Side-chain substitutions in a nanobody against a bacterial DUF4878 domain-containing protein

Target sequence: MKNTKYLSVLLAALFLFAACGKSGDSSLSDPKGSIAYQFELLKAGDVDKLKACFTERLRERITKDLVDKAKEKAGQYTIDDLFASSESGEYEGKKTTKVKMKNGRTLTTLVETDGKWLADTIWFN

Starting nanobody sequence: QVQLVESGGGLVQSGDSLRLSCTASGRTSSIASTGWYRQAPGKRRELVADIFDTGYTSYADSVKGRFTISRDNTKDTVYLQMNSLKPEDTAVYYCNAIGKPLGGDYWGKGTQVTVSS

Predicted starting complex, target first:
């Protein structure tokens, strides 16, 4: 007794599970993935993991106080409010991506470091 | 390049107030945030307050309610108003400016604050 409905549901569940497995460090390998991960961490108030999404020069400036204040307002936005488009670039041998909002303003500049796209602007202030 | 000069340090008694100033010169429009760090003898340097080019501010838990950071853009000066000072606030206070994306990281030479009991 083989049930093709169970097989189809299993494949769909496996596909969804595989898509949902793109989190943590793997989310940083792609510019939009990096912004989405930062946004989820901000909504969660996870200061330590959020620091790791930013370039080293900024990490000490990402404090519990800053994150707690920004978390209170984060629910007003969606990922599409934050990431409308991007502009690839390069600076001093490092790949960059300027993340553009719908109104054309730059949310943040991402810098590629060892396969990870790290924000070089604290965008939630 | 950006240069930072701190002033306003000194010796005060517990409970006193003191205001530190950090005046920036050079390419000051390239600054994204200016913060105050402090370092007591034998301790790691710690961030106590930060002000961003947006006007947003942030504080360490140890100084909340007692310290206020502010900026006067007409003078390129950031202030740290320190109220209700305690002996544990004794440290060298350093001004630090972080540049806009891909920009520099600039430090002043520091100013001593000593709070006696």
């Amino acid at each position: 007794m083989k049930n093709t409905k169970y097989l189809s549901v299993l494949l769909a569940a496996l596909f969804l599970f595989a898509a949902c497995g793109k989190s943590g460090d793997s989310s940083l390998s792609d510019p939009k993935g990096s912004i989405a991960y930062q946004f989820e961490l901000l909504k969660a108030g996870d200061v330590d993991k959020l620091k790791a999404c930013f370039t080293e020069r900024l990490r000490e400036r990402i404090t519990k106080d800053l994150v707690d204040k920004a978390k209170e307002k984060a629910g007003q936005y969606t990922i599409d409010d934050l990431f409308a488009s991007s502009e690839s670039g390069e600076y001093e041998g490092k790949k960059t991506t300027k993340v553009k909002m719908k109104n054309g303003r730059t949310l943040t500049t991402l810098v590629e470091t060892d396969g990870k796209w790290l924000a070089d602007t604290i965008w939630f202030n | 390049q950006v240069q930072l000069v701190e002033s306003g340090g000194g010796l005060v008694q517990s409970g006193d107030s003191l205001r530190l100033s950090c005046t920036a010169s050079g390419r000051t429009s390239s600054i994204a945030s200016t913060g105050w760090y402090r370092q007591a003898p034998g301790k790691r340097r710690e961030l106590v307050a930060d002000i961003f080019d947006t006007g947003y501010t942030s504080y360490a838990d140890s100084v909340k309610g007692r310290f206020t950071i502010s900026r006067d853009n007409t003078k390129d000066t950031v202030y740290l108003q320190m109220n209700s000072l305690k002996p544990e606030d004794t440290a060298v206070y350093y001004c630090n400016a972080i540049g806009k994306p891909l920009g520099g990281d600039y430090w002043g030479k520091g100013t001593q604050v000593t709070v006696s009991s």

The site combined a helical stretch of the target, from Arg57 to Lys69, with strand residues such as Tyr91 and Thr109 and loop residues from Asp120 to Asn125. Nothing was measured in a laboratory: all structures and outcomes came from computer predictions. Residues are numbered sequentially along each chain, without an antibody numbering scheme.

In the starting model, the target's Arg61 formed a salt bridge with the nanobody's Asp50, hydrogen-bonded to Ser33 and Asn96, and lay against Leu47 and Ile98. The nanobody's CDR2 loop covered the target's Leu66, Lys69, Ile122 and Asn125, while CDR3 reached Arg57, Tyr91, Thr109 and Asp120. Each candidate was compared with the parent sequence, meaning the best design up to that point.

The first candidate, Gly35Asn/Ser58Arg, was a far poorer predicted binder. Gly35 in CDR1 had only grazed the target's Arg61, and Ser58 in CDR2 had rested against its Leu66. The candidate could not be placed on the target with confidence. Both substitutions added bulk, so crowding was plausible, but neither could be blamed individually.

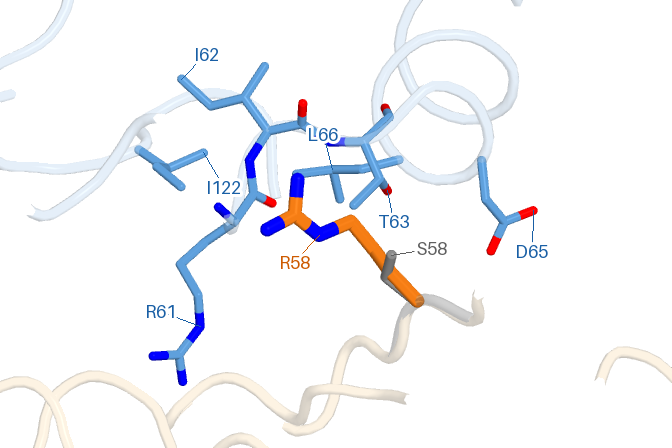
Ser58Arg overlaid on the parent's pose near target Arg61, Asp65 and Leu66, with the old side chain gray, the new one orange and target residues blue. Each close-up shows one of several predicted models, with close polar atoms joined by dashes; a bond that most other predictions lack is treated as absent in the text.

With Thr57Val/Lys100Ser, computed binding went down. Valine at CDR2 position 57 kept the backbone hydrogen bond to the target's Lys69. In CDR3, however, Lys100 had made a backbone hydrogen bond to the target's Arg57, which serine scarcely reached. A side chain can influence where its backbone sits, which may explain the loss, although the valine could also have contributed.

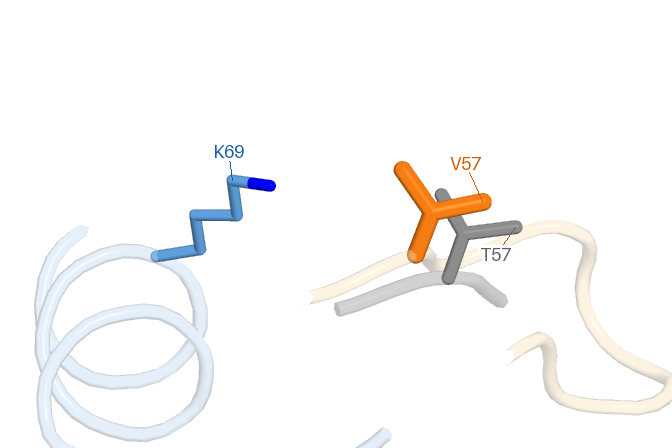
Thr57Val beside the target's Lys69.

Thr54Leu was predicted to be severely damaging. This CDR2 threonine had hydrogen-bonded to the target's Asn125, and with leucine no reliable pose emerged. Leucine is larger and has no hydroxyl to offer an asparagine amide, so either size or lost polarity could have mattered.

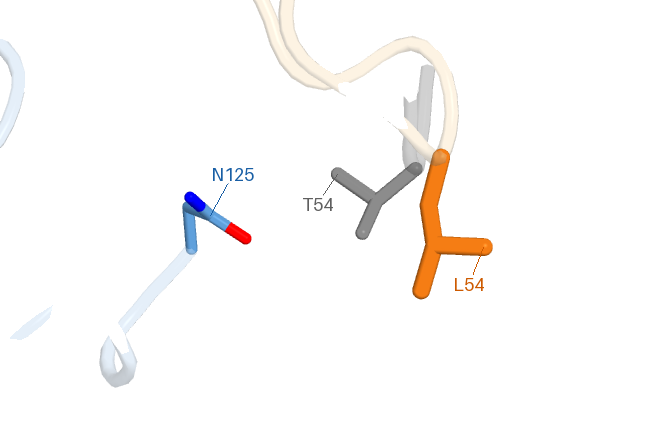
Thr54Leu overlaid on the parent's pose beside the target's Asn125.

Gly99Trp/Pro101Leu also sent computed binding sharply down. In CDR3, the backbone of Gly99 had bonded to the target's Arg57, and Pro101 had lain against its Thr109. The candidate's placement was too uncertain to read new contacts. Adding a large ring while removing proline's constraint may have reshaped the loop.

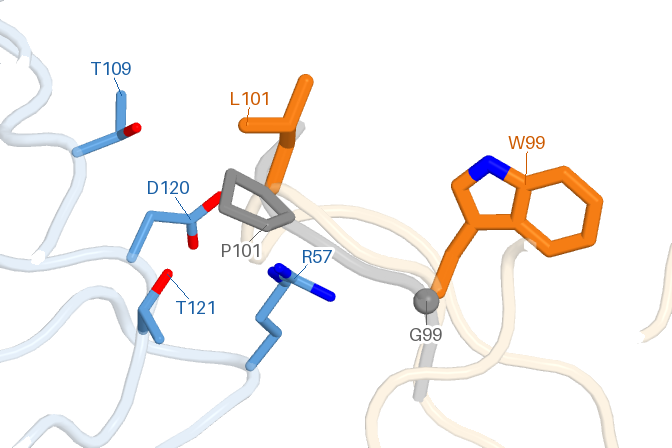
Gly99Trp/Pro101Leu overlaid on the parent's pose near target Arg57, Thr109 and Asp120.

Gly35Glu gave a much poorer predicted binder, again without a trustworthy pose. An acid near the target's Arg61 might seem attractive, but that arginine already had a partner in the nanobody's Asp50. Together with the earlier asparagine candidate, this suggested little room at position 35 for a sizeable polar side chain.

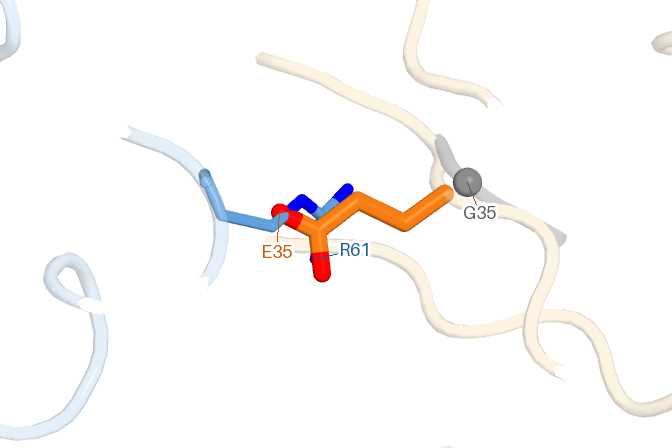
Gly35Glu overlaid on the parent's pose beside the target's Arg61.

Phe52Ala/Ile98Ser was predicted to be damaging. The CDR2 ring of Phe52 had spanned the target's Leu66, Ile122 and Asn125, whereas alanine only brushed Asn125. In CDR3, Ser98 kept isoleucine's contact with the target's Arg61 and added a hydrogen bond to Arg57. The nanobody's Tyr37 also met the target's Glu60, and its Asp105 formed a salt bridge with Arg57. These gains probably failed to offset the lost nonpolar packing, though the two substitutions were not separated.

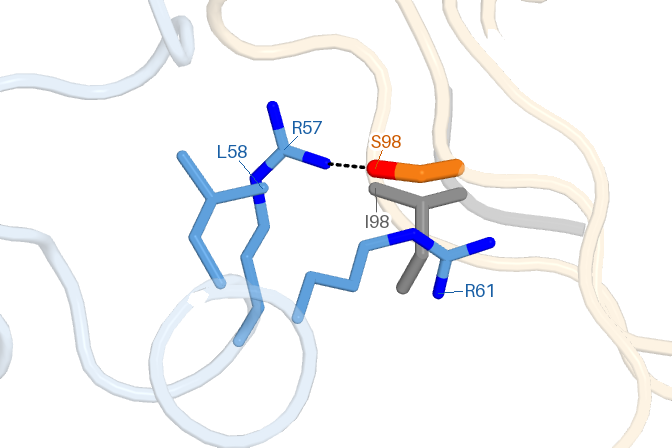
Ile98Ser among the target's Arg57, Leu58 and Arg61.

Computed binding fell with Thr54Ile. Isoleucine still lay against the target's Asn125, but could not reproduce threonine's hydrogen bond. Nonpolar contact appeared to be an inadequate replacement.

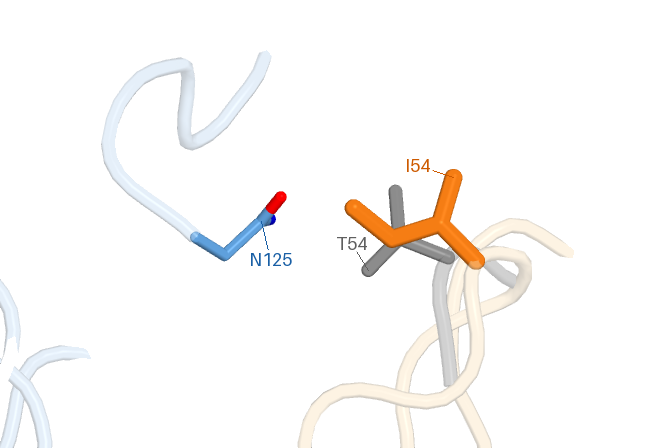
Thr54Ile beside the target's Asn125.

Thr54Val was a far poorer predicted binder and yielded no dependable pose. Valine is nearly threonine's shape, with a methyl in place of the hydroxyl, so this was an informative comparison. All three nonpolar replacements pointed to the hydrogen bond with the target's Asn125 as the important feature. The contacts did not explain why isoleucine suffered least.

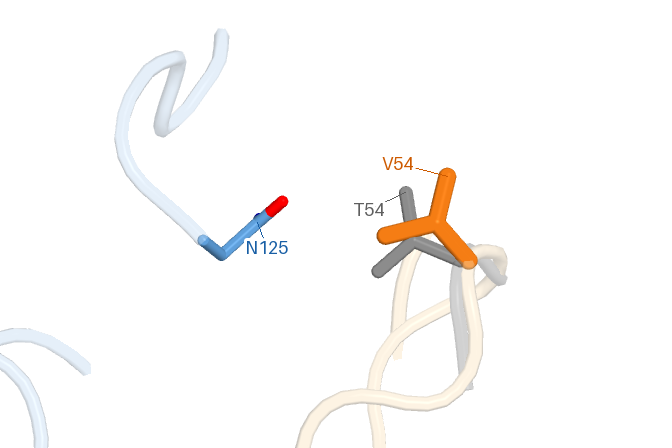
Thr54Val next to the target's Asn125.

Ile98Val was predicted to be tolerated, with essentially no change. The shorter side chain still leaned on the target's Arg61, although the nanobody's Leu47 lost its contact with that arginine. Isoleucine's extra carbon seemed dispensable, but with no gain the parent sequence stayed as it was.

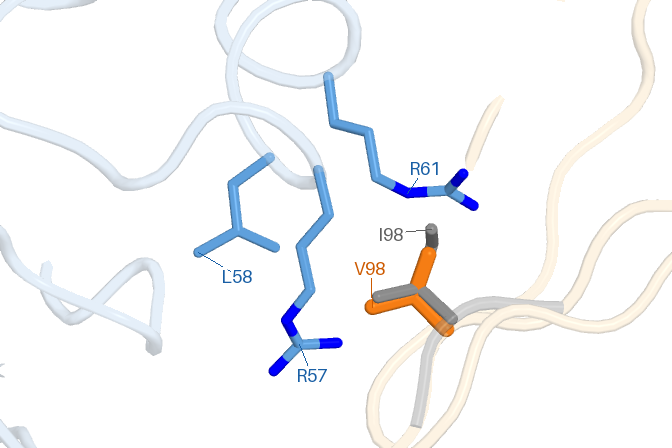
Ile98Val near the target's Arg57, Leu58 and Arg61.

Ser58Ala raised computed binding greatly. Alanine sat against the target's Leu66 just as serine had, while the nanobody's Tyr56 lost its contact with the target's Lys69. The contacts alone did not account for so large a gain. One likely reason was that burying a hydroxyl against leucine costs hydrogen bonds to water, a cost that alanine avoids. This candidate became the parent sequence.

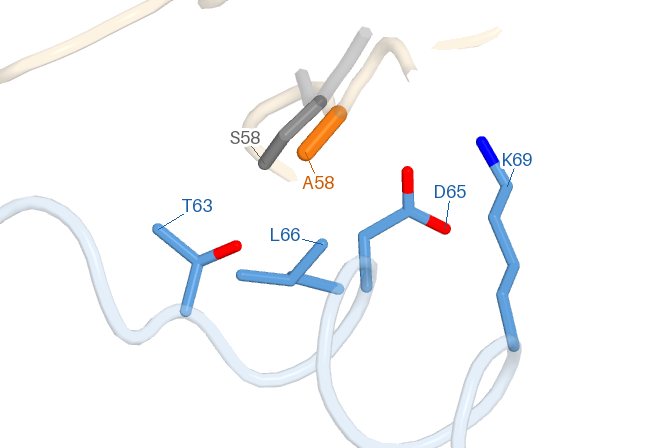
Ser58Ala near the target's Thr63, Asp65, Leu66 and Lys69.

Asp53Ser/Tyr56Leu, both in CDR2, made a better predicted binder. Position 53 had no consistent target contact before or after. In the parent, Tyr56 had hydrogen-bonded to the target's Lys73 and rested on Asn125, and leucine kept only the latter contact. Further away, the backbones of the nanobody's Gly103 and Gly104 gained hydrogen bonds to the target's Arg57, while its Arg45 lost a salt bridge to Glu60. The benefit may have come from a small adjustment of the whole interface and could not be assigned to either substitution. Both were carried forward.

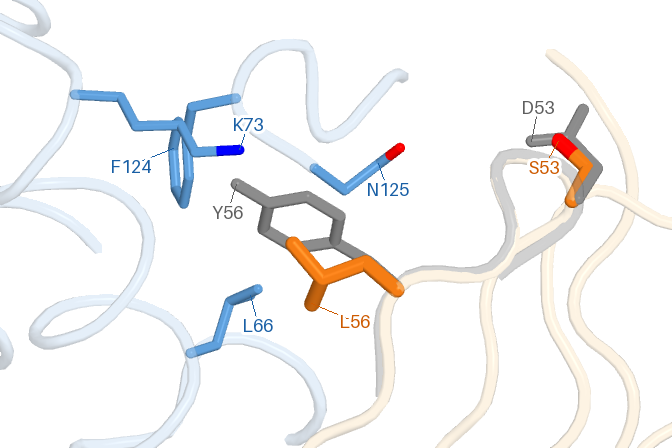
Asp53Ser/Tyr56Leu with the target's Leu66, Lys73, Phe124 and Asn125.

On this parent, Phe52Leu was predicted to be highly damaging. Leucine held on to the target's Ile122 but lost Leu66 and Asn125. The nanobody's Leu56 picked up Leu66, and its Tyr37 and the backbone of Asn96 gained hydrogen bonds to the target's Arg61. These contacts apparently could not replace a broad ring touching three residues at once.

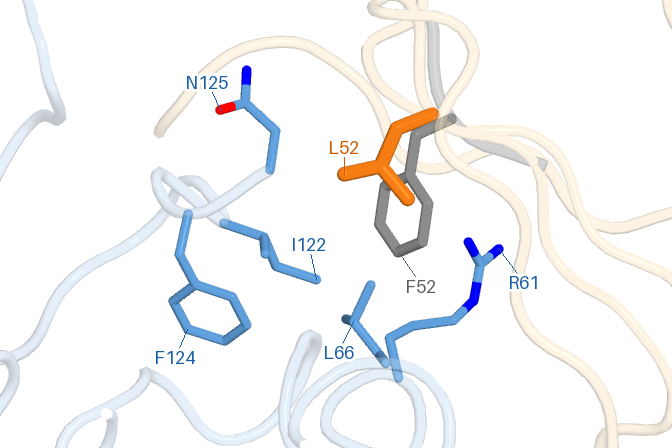
Phe52Leu among the target's Leu66, Ile122, Phe124 and Asn125.

Computed binding went up with Gly99Met. Methionine retained the backbone hydrogen bond to the target's Arg57 and made no new steady contact, so the contacts left the gain unexplained. Replacing glycine may have limited the flexibility of CDR3, with a pliable side chain that was easy to accommodate. Met99 joined the parent sequence.

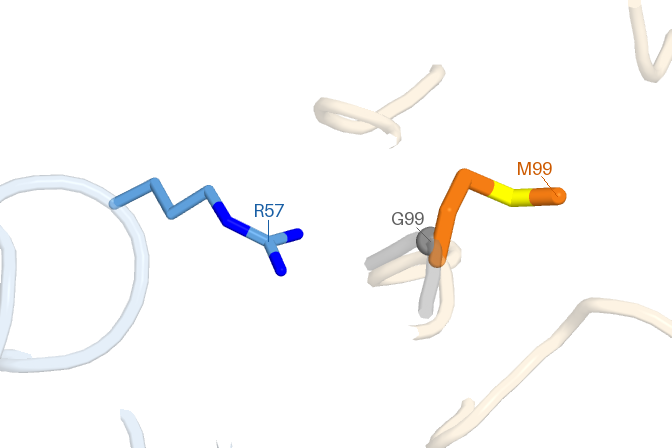
Gly99Met beside the target's Arg57.

Met99Trp/Leu102Asp produced a far poorer predicted binder with no credible placement. Met99 had bonded to the target's Arg57, while Leu102, also in CDR3, had lain against the target's Tyr91 and made backbone hydrogen bonds to Tyr91 and Asp120. Aspartate would remove that nonpolar contact and bring a negative charge near Asp120. Tryptophan at position 99 had now appeared in two sharply poorer candidates, but never alone, so its share remained uncertain.

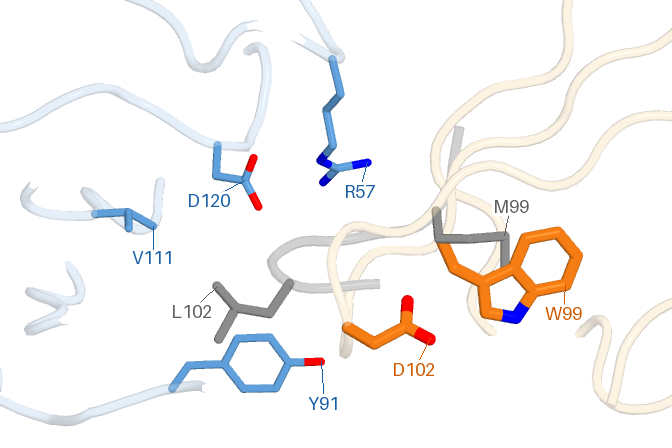
Met99Trp/Leu102Asp overlaid on the parent's pose near target Arg57, Tyr91, Val111 and Asp120.

Thr57Trp lowered computed binding. The backbone hydrogen bond to the target's Lys69 survived, and the nanobody's Ala58 gained a contact with the target's Asp65, so no lost contact explained the decline. Both replacements tried at position 57 lacked threonine's hydroxyl, which might help to support CDR2.

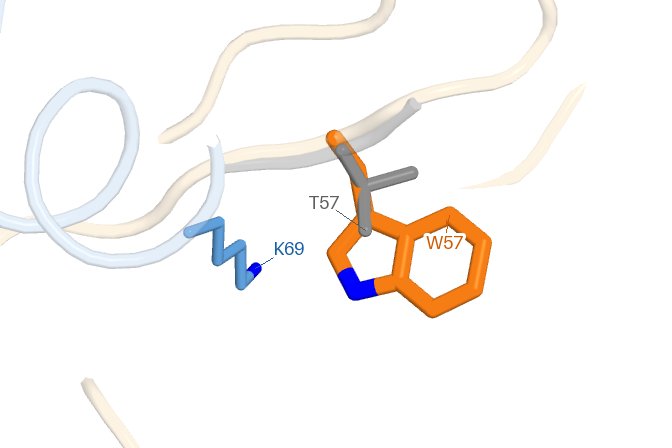
Thr57Trp beside the target's Lys69.

Phe52Leu, now on the parent containing Met99, was again predicted to be damaging, though less severely. This time leucine kept the target's Leu66 and lost Ile122 and Asn125. The nanobody's Thr54 and Leu56 also let go of Asn125. New contacts from its Arg45, Leu56 and Ala58 to the target's Glu60, Phe124 and Asp65, respectively, did not compensate. In both backgrounds, leucine seemed too small to bridge the surface that phenylalanine covered.

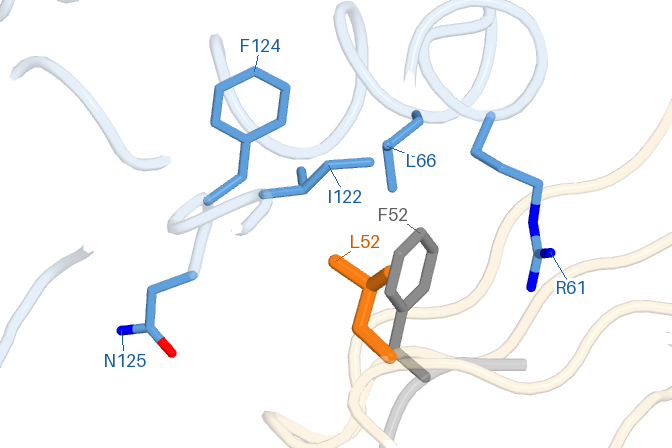
Phe52Leu with the target's Arg61, Leu66, Ile122 and Asn125.

The best design overall carried Asp53Ser/Tyr56Leu/Ser58Ala/Gly99Met. It was a far better predicted binder than the starting nanobody, and its interface was modelled with confidence.

Final nanobody sequence: QVQLVESGGGLVQSGDSLRLSCTASGRTSSIASTGWYRQAPGKRRELVADIFSTGLTAYADSVKGRFTISRDNTKDTVYLQMNSLKPEDTAVYYCNAIMKPLGGDYWGKGTQVTVSS

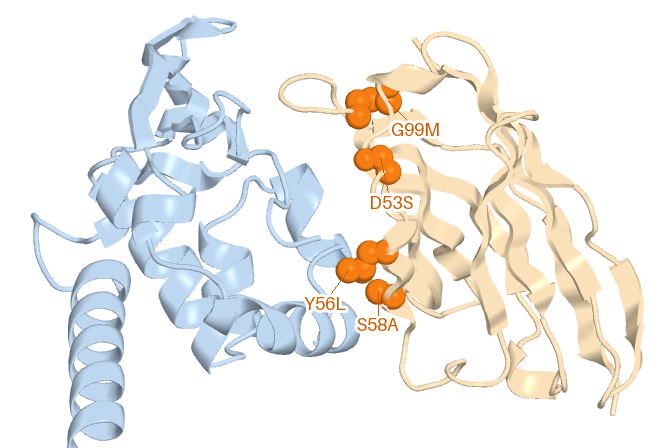
The whole final complex, with the target pale blue, the nanobody pale orange and side chains that differ from the start as orange spheres.

Against this target, the predictions favored a CDR2 with a broad aromatic ring at position 52 across the target's Leu66, Ile122 and Asn125, a threonine hydroxyl at 54 for Asn125, and a small nonpolar residue at 58 against Leu66. They also favored keeping Thr57 and adopting Ser53 and Leu56 as a pair. In CDR3 they supported isoleucine or valine at 98 and methionine at 99, within a loop whose backbone bonded to the target's Arg57, Tyr91 and Asp120. The nanobody's Ser33, Asp50 and Asn96 held the target's Arg61, and its Tyr59 and Lys64 held Asp65, although none of these was varied.

The predictions argued against shrinking the nanobody's Phe52, making position 54 nonpolar, or placing glutamate at 35 or tryptophan at 57. Asparagine at 35, arginine at 58, tryptophan at 99 and replacements of Lys100, Pro101 or Leu102 were also disfavored, but only as parts of paired substitutions.